A binder for the UPF0033 domain-containing protein from Actinomycetota had to cover a surface of mixed chemistry. The target's nonpolar P15, L16, V18, I19, W50 and M53 lay among its charged R23, D46 and R54, so burying the greasy groups risked cutting charges off from water. All structures and binding outcomes for this 73-residue minibinder were computed rather than measured.

Target sequence: MTGPETLDCRGQRCPLPVIALARRLPELPVGAVLRVLADDPAAAVDIPAWCRMRGQEYVGAVTDGYDVRRLT

Starting binder: MTKEEIKALLEARPFKDISSAINFFETMLKENPEISKEKASEKIQEAKNKIKSKGITTPEEAVKVAKEVLDEL

This is the structural model for those sequences.
């Protein structure tokens, strides 16, 4: 995989974006970045919390979303 | 998602109201491939029944009930 993949979860209420993140990230190679687009403000809490719990990297917020890197 | 992941996310943030907490729990169970849809429906209804019967009026108490029900899985 050569560029960041994007999951578009805009219009979905939490916890749907963090669920989609949890299902998709393990399918990508270690080191890959997944961009999760989400407009529910709760995603700003749920996604970093999930990353801490699962030992993945919360890269940071971007326009319309969040970047997460698979570490394990 | 494992039940430990679900519990951690339930604990990570406050919910605005009981309905938001129930919706979160319901969605987490319904979208969890490790739980049959029949078992998910059973546990969702169990949590709703406990919230009603205990007279719970805060989302924090509703989260505690949801965690109890998850521990029974």
């Amino acid at each position: 995989m050569t560029g960041p993949e994007t999951l578009d979860c805009r219009g979905q209420r939490c916890p749907l974006p963090v669920i989609a993140l949890a299902r998709r990230l393990p399918e990508l190679p270690v080191g890959a970045v997944l961009r999760v687009l989400a407009d529910d403000p709760a995603a700003a809490v749920d996604i970093p919390a999930w990353c801490r719990m699962r030992g993945q990297e919360y890269v940071g917020a971007v326009t319309d979303g969040y970047d997460v890197r698979r570490l394990t | 998602m494992t039940k430990e992941e679900i519990k951690a996310l339930l604990e990570a943030r406050p919910f605005k109201d009981i309905s938001s907490a129930i919706n979160f729990f319901e969605t987490m169970l319904k979208e969890n491939p490790e739980i049959s849809k029949e078992k998910a429906s059973e546990k969702i209804q169990e949590a709703k029944n406990k919230i009603k019967s205990k007279g719970i009026t805060t989302p924090e108490e509703a989260v505690k009930v949801a965690k109890e029900v998850l521990d029974e899985l």

Each mutant was made from the best design so far, called the parent.

## L9R and F24A

The binder's L9, in helix 1, touched target V18 and W50, and its F24, in helix 2, touched target P15. The L9R/F24A mutant looked like a large step backward in predicted binding. It could not be placed reliably. A charge among nonpolar residues, the lost ring, or both may have been responsible.

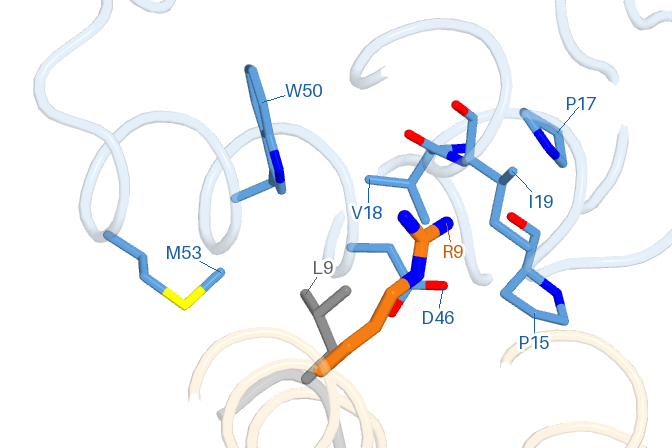
L9R laid onto the parent's pose near target V18 and W50, with the old side chain gray, the new one orange and target residues blue. Dashes in these pictures mark polar contacts in a single prediction; only those that persist from model to model count as bonds in the text.

## M1V and R13V

The binder's M1 lay against target V18, I19 and A22, while its loop residue R13 touched target A42 and V45 and formed a salt bridge with D46. M1V with R13V seemed highly unfavorable to modelled binding. No dependable pose emerged to show which valine was at fault.

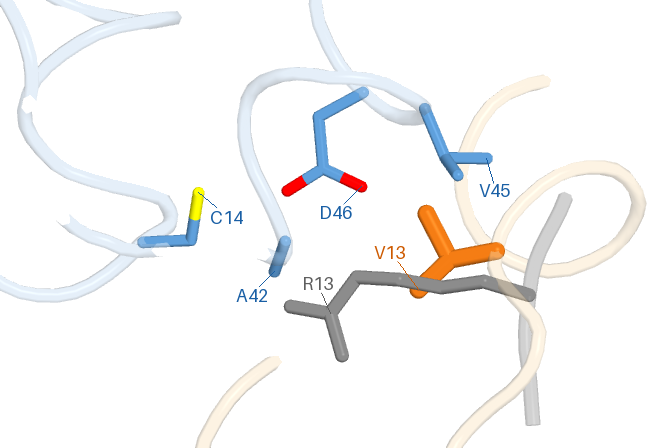
R13V near target A42, V45 and D46.

## E5P

E5, in helix 1, touched target M53 and paired with target R54. When E5P was introduced, the predicted verdict was impairment. The pose became uncertain, plausibly because proline both removes the charge and strains a helix.

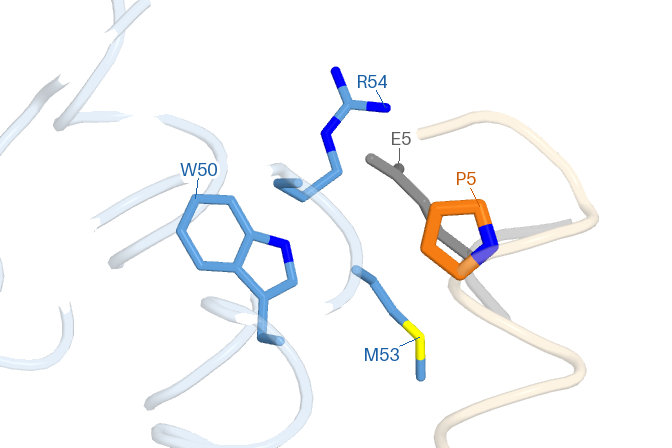
E5P near target W50, M53 and R54.

## M1I and F24V

M1I and F24V put branched side chains where methionine had met target V18, I19 and A22 and phenylalanine had met target P15. Predicted affinity was about level, and the parent stayed. I1 kept only target I19, V24 grazed target P15, and helix 2 lost other packing. A new hydrogen bond from binder E5 to target W50 may have compensated.

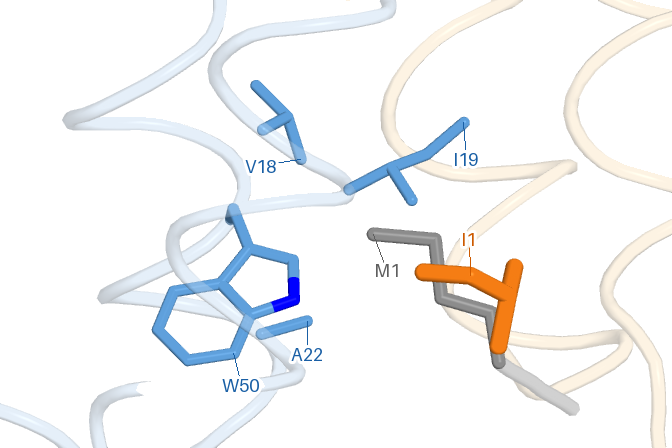
M1I near target V18, I19 and A22.

## M28A

M28A shortened a helix 2 residue that rested on target P15 and I19. The mutant showed improved predicted binding and became the parent. Alanine only brushed those residues, but binder M1 reached target P15 and E5 hydrogen-bonded to target W50. Removing bulk may have let the neighboring side chains settle better.

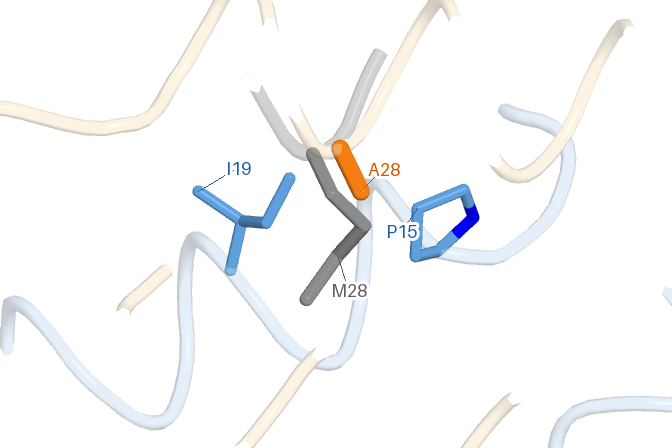
M28A beside target P15 and I19.

## M1L and F24Y

In this parent, M1 touched target P15 and I19, and F24 touched target C14 and P15. The M1L/F24Y mutant looked like a wash in the predictions and was not kept. Tyrosine retained the ring contacts and added a hydrogen bond to target D46, while leucine held only I19, so a gain and a loss may have cancelled.

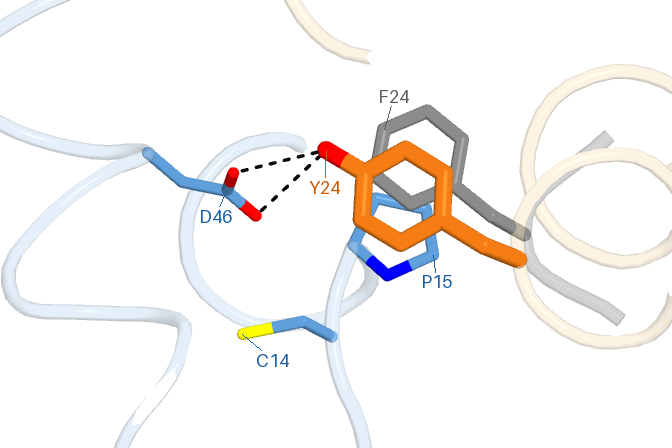
F24Y beside target C14, P15 and D46.

## E4K and E5F

The binder's E4 only skimmed target M53, whereas E5 engaged target W50, M53 and R54. E4K with E5F appeared unfavorable to computed binding. The mutant had no well-defined placement. Losing two acids and adding a lysine near the target's positive R54 was a plausible cause.

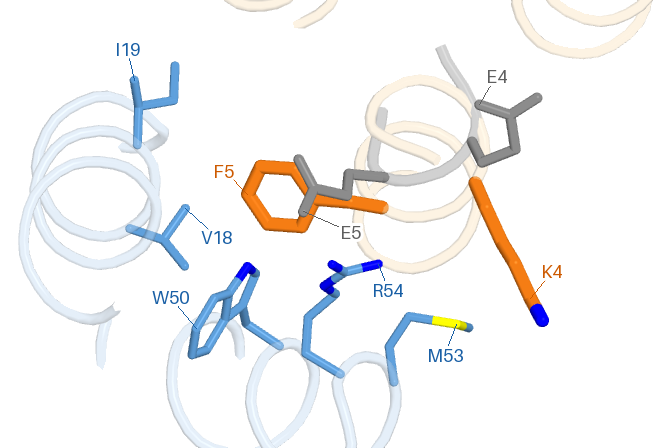
E4K and E5F near target W50, M53 and R54.

## E5M and L9Q

E5M replaced the partner of target R54, and L9Q replaced a leucine now touching target A49. With both introduced, the modelled verdict was severe impairment. The pose was unresolved, although a missing salt bridge and a polar amide in a nonpolar spot could each have contributed.

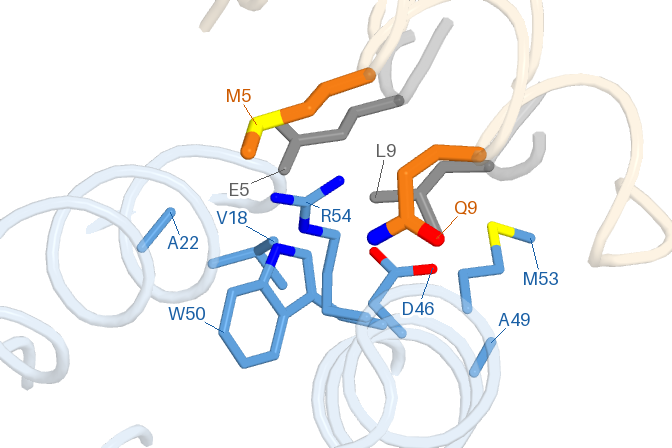
E5M and L9Q near target A49, W50 and R54.

## L9E and R13A

L9E changed the same leucine, and R13A removed the arginine spanning target A42, V45 and D46. Relative to the parent, predicted affinity was sharply lowered. No trustworthy pose remained. The pair may have set a new acid near target D46 while taking away its countercharge.

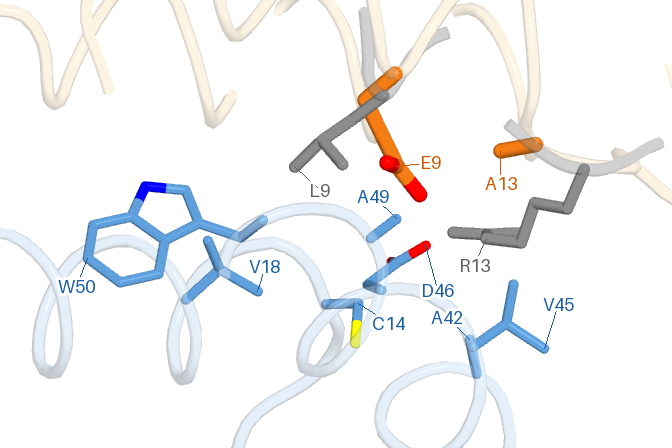
L9E and R13A laid onto the parent's pose near target V45, D46 and A49.

## A8G and F24Y

A8G removed a helix 1 methyl group resting on target M53, and F24Y added a hydroxyl to the ring over target C14 and P15. This mutant showed stronger predicted binding and became the parent. G8 scarcely reached M53, Y24 hydrogen-bonded to target D46, and binder E31 lost its salt bridge to target R23. Tyrosine seemed suited to covering a proline beside an acid, but neither mutation could be credited alone.

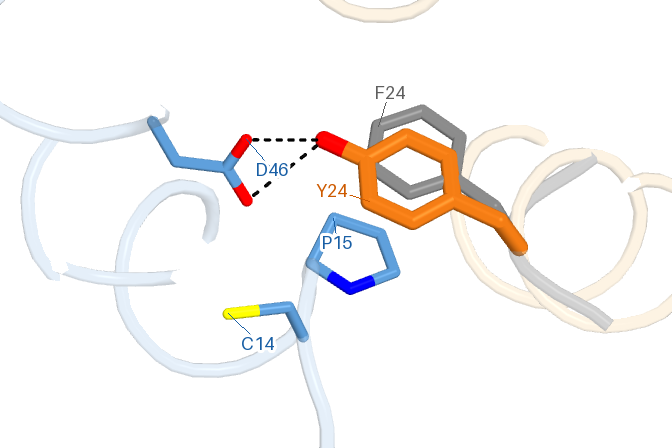
F24Y with target C14, P15 and D46.

## M1L

The binder's M1 now touched target I19 and W50. Alone, M1L looked like a major setback for predicted binding. Leucine kept I19 but lost W50, and the restored salt bridge from E31 to target R23 did not rescue it. Methionine's longer, flexible chain probably spanned this patch better.

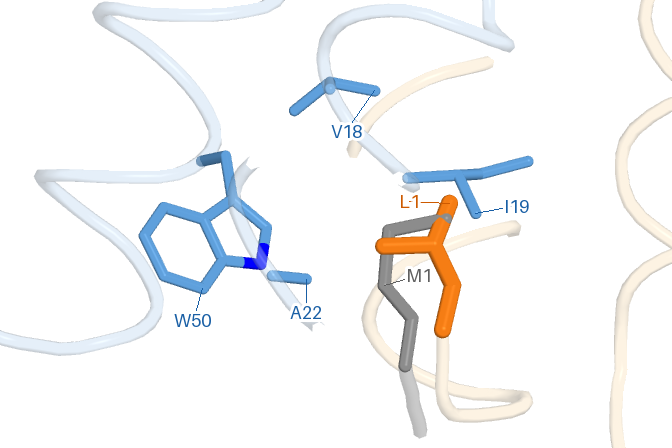
M1L near target I19 and W50.

## G8A and K54E

G8A reverted the glycine that grazed target M53, and K54E reversed a charge in binder helix 3 that had no lasting target contact. Together they seemed unfavorable to modelled binding. Alanine regained its contact with M53, and E54 remained unengaged. The contacts did not explain the loss.

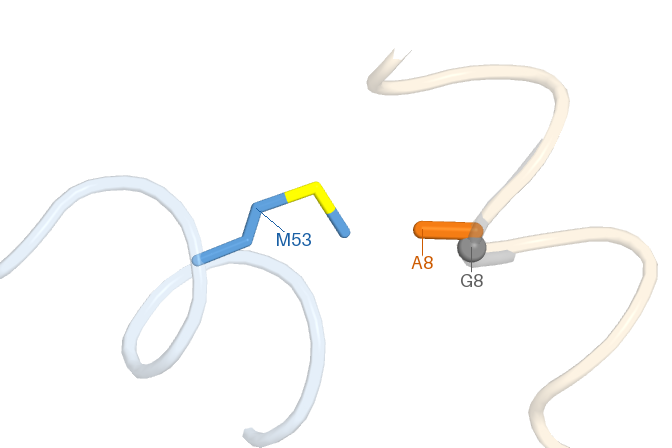
G8A beside target M53.

## E31Q

E31, in helix 2, leaned on target L16. With E31Q, the computed verdict was essentially no change, and the parent was retained. Glutamine made the same contact, suggesting that the charge mattered little.

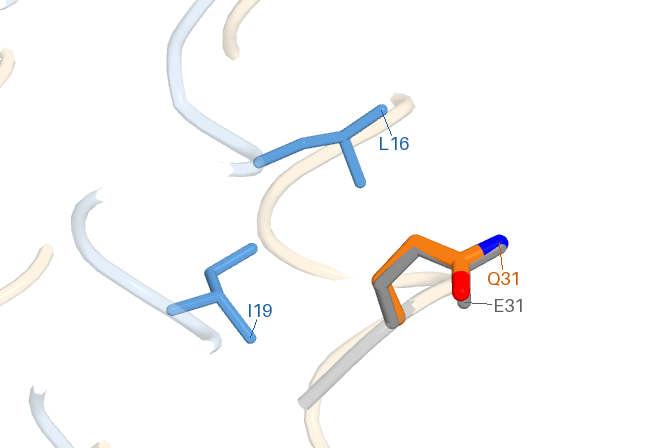
E31Q near target L16 and I19.

## Y24R

Y24R replaced the tyrosine that covered target C14 and P15 and hydrogen-bonded to D46. Predicted affinity fell far below the parent's. Arginine formed a salt bridge with D46 but gave up the packing, which charge pairing apparently could not replace.

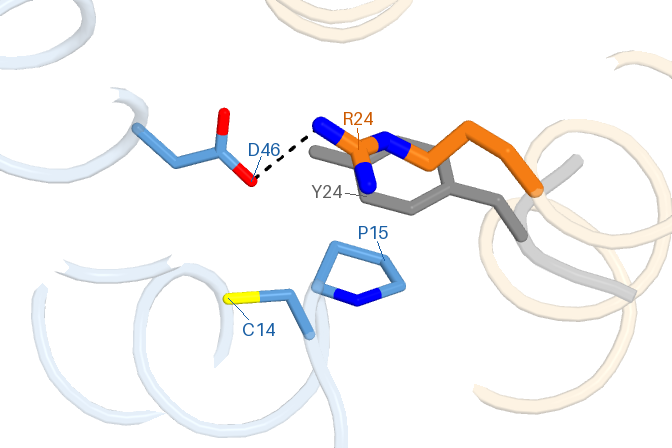
Y24R near target C14, P15 and D46.

## R13N and P14K

In the binder's loop, R13N replaced an arginine that touched target V45 and paired with D46, and P14K replaced a proline with no steady target contact. The mutant showed improved computed binding and became the parent. N13 hydrogen-bonded to D46, while K14 found no regular partner. A compact donor, a freer backbone, or both may have helped.

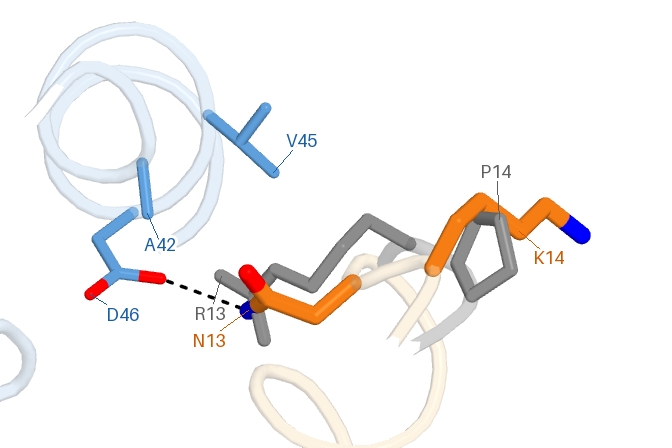
R13N and P14K near target A42, V45 and D46.

## M1L and E31Y

Here M1 touched target I19, A22 and W50, and E31 touched target L16. The M1L/E31Y mutant looked like a draw in predicted binding and was set aside. L1 held only I19, Y31 stayed on L16, and binder P33 reached target R23. E31Y may have offset a cost of the leucine.

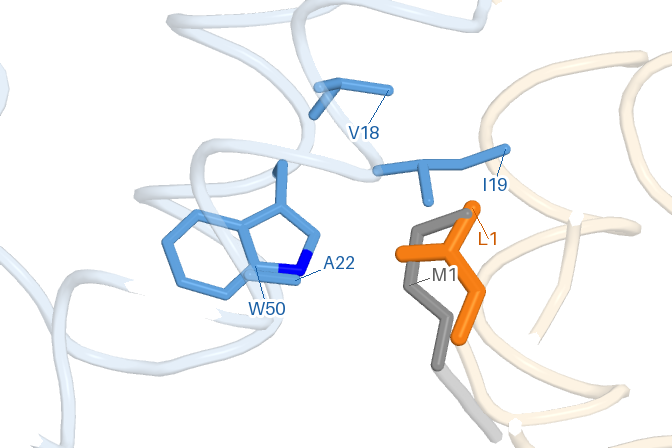
M1L near target I19, A22 and W50.

## M1L in the N13/K14 parent

M1L again replaced the methionine spanning target I19, A22 and W50, now without E31Y. It seemed unfavorable to predicted binding. Leucine once more touched only I19, supporting the inference that reach mattered here.

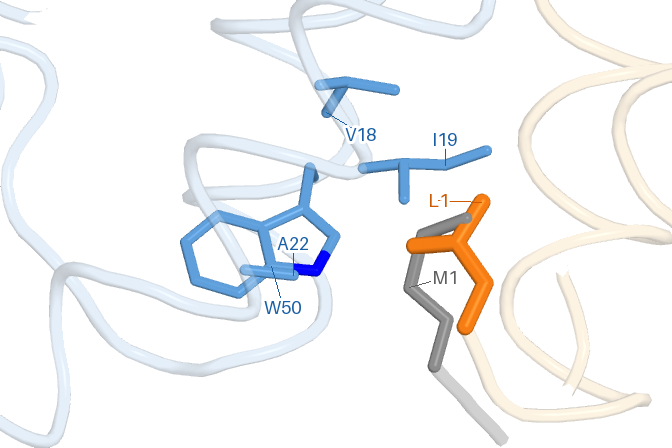
M1L with target V18, I19, A22 and W50.

## E5L

The binder's E5 still formed its salt bridge with target R54. When E5L was introduced, the predicted result was weaker binding. Leucine lay against target W50, M53 and R54, but the broader packing apparently did not repay the lost charge pair.

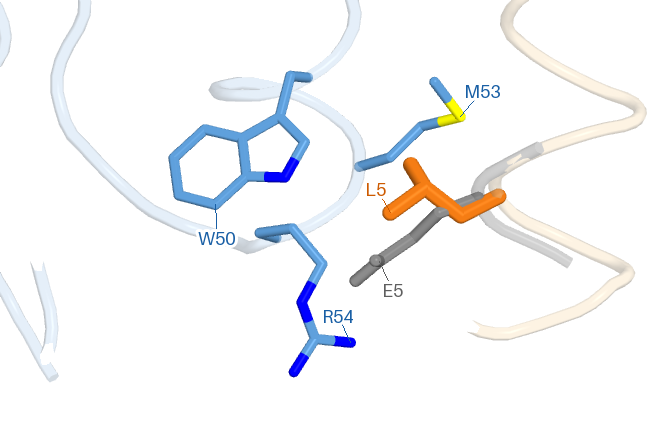
E5L near target W50, M53 and R54.

## What the predictions favored

The best design carried A8G, R13N, P14K, F24Y and M28A. It was predicted to bind far better than the start, with a confidently modelled interface.

Final binder: MTKEEIKGLLEANKFKDISSAINYFETALKENPEISKEKASEKIQEAKNKIKSKGITTPEEAVKVAKEVLDEL

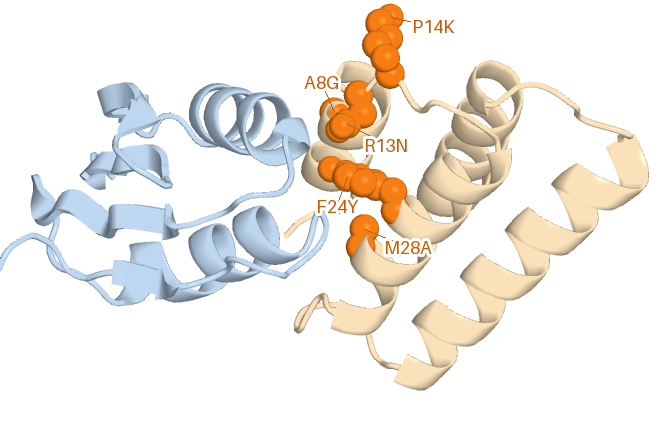
The final complex, with the target pale blue, the binder pale orange and side chains that differ from the start as orange spheres.

The predictions favored nonpolar cover combined with polar partners for target D46 and R54. On the binder, that meant methionine at position 1 across target I19, A22 and W50, glutamate at 5 opposite target R54, and leucine at 9 against target D46 and M53. Tyrosine at 24 covered target C14 and P15 and, like asparagine at 13, hydrogen-bonded to D46, although both arrived alongside other mutations. A small residue was preferred at 28. Binder T27, never varied, and E31, whose charge seemed dispensable, covered target L16.

The predictions argued against leucine at position 1, losing the acid at 5, and trading the ring at 24 for arginine. Polar or charged residues at 9 also fared very poorly, though they were tried only in double mutants. Extra contacts or salt bridges did not by themselves signal better predicted binding.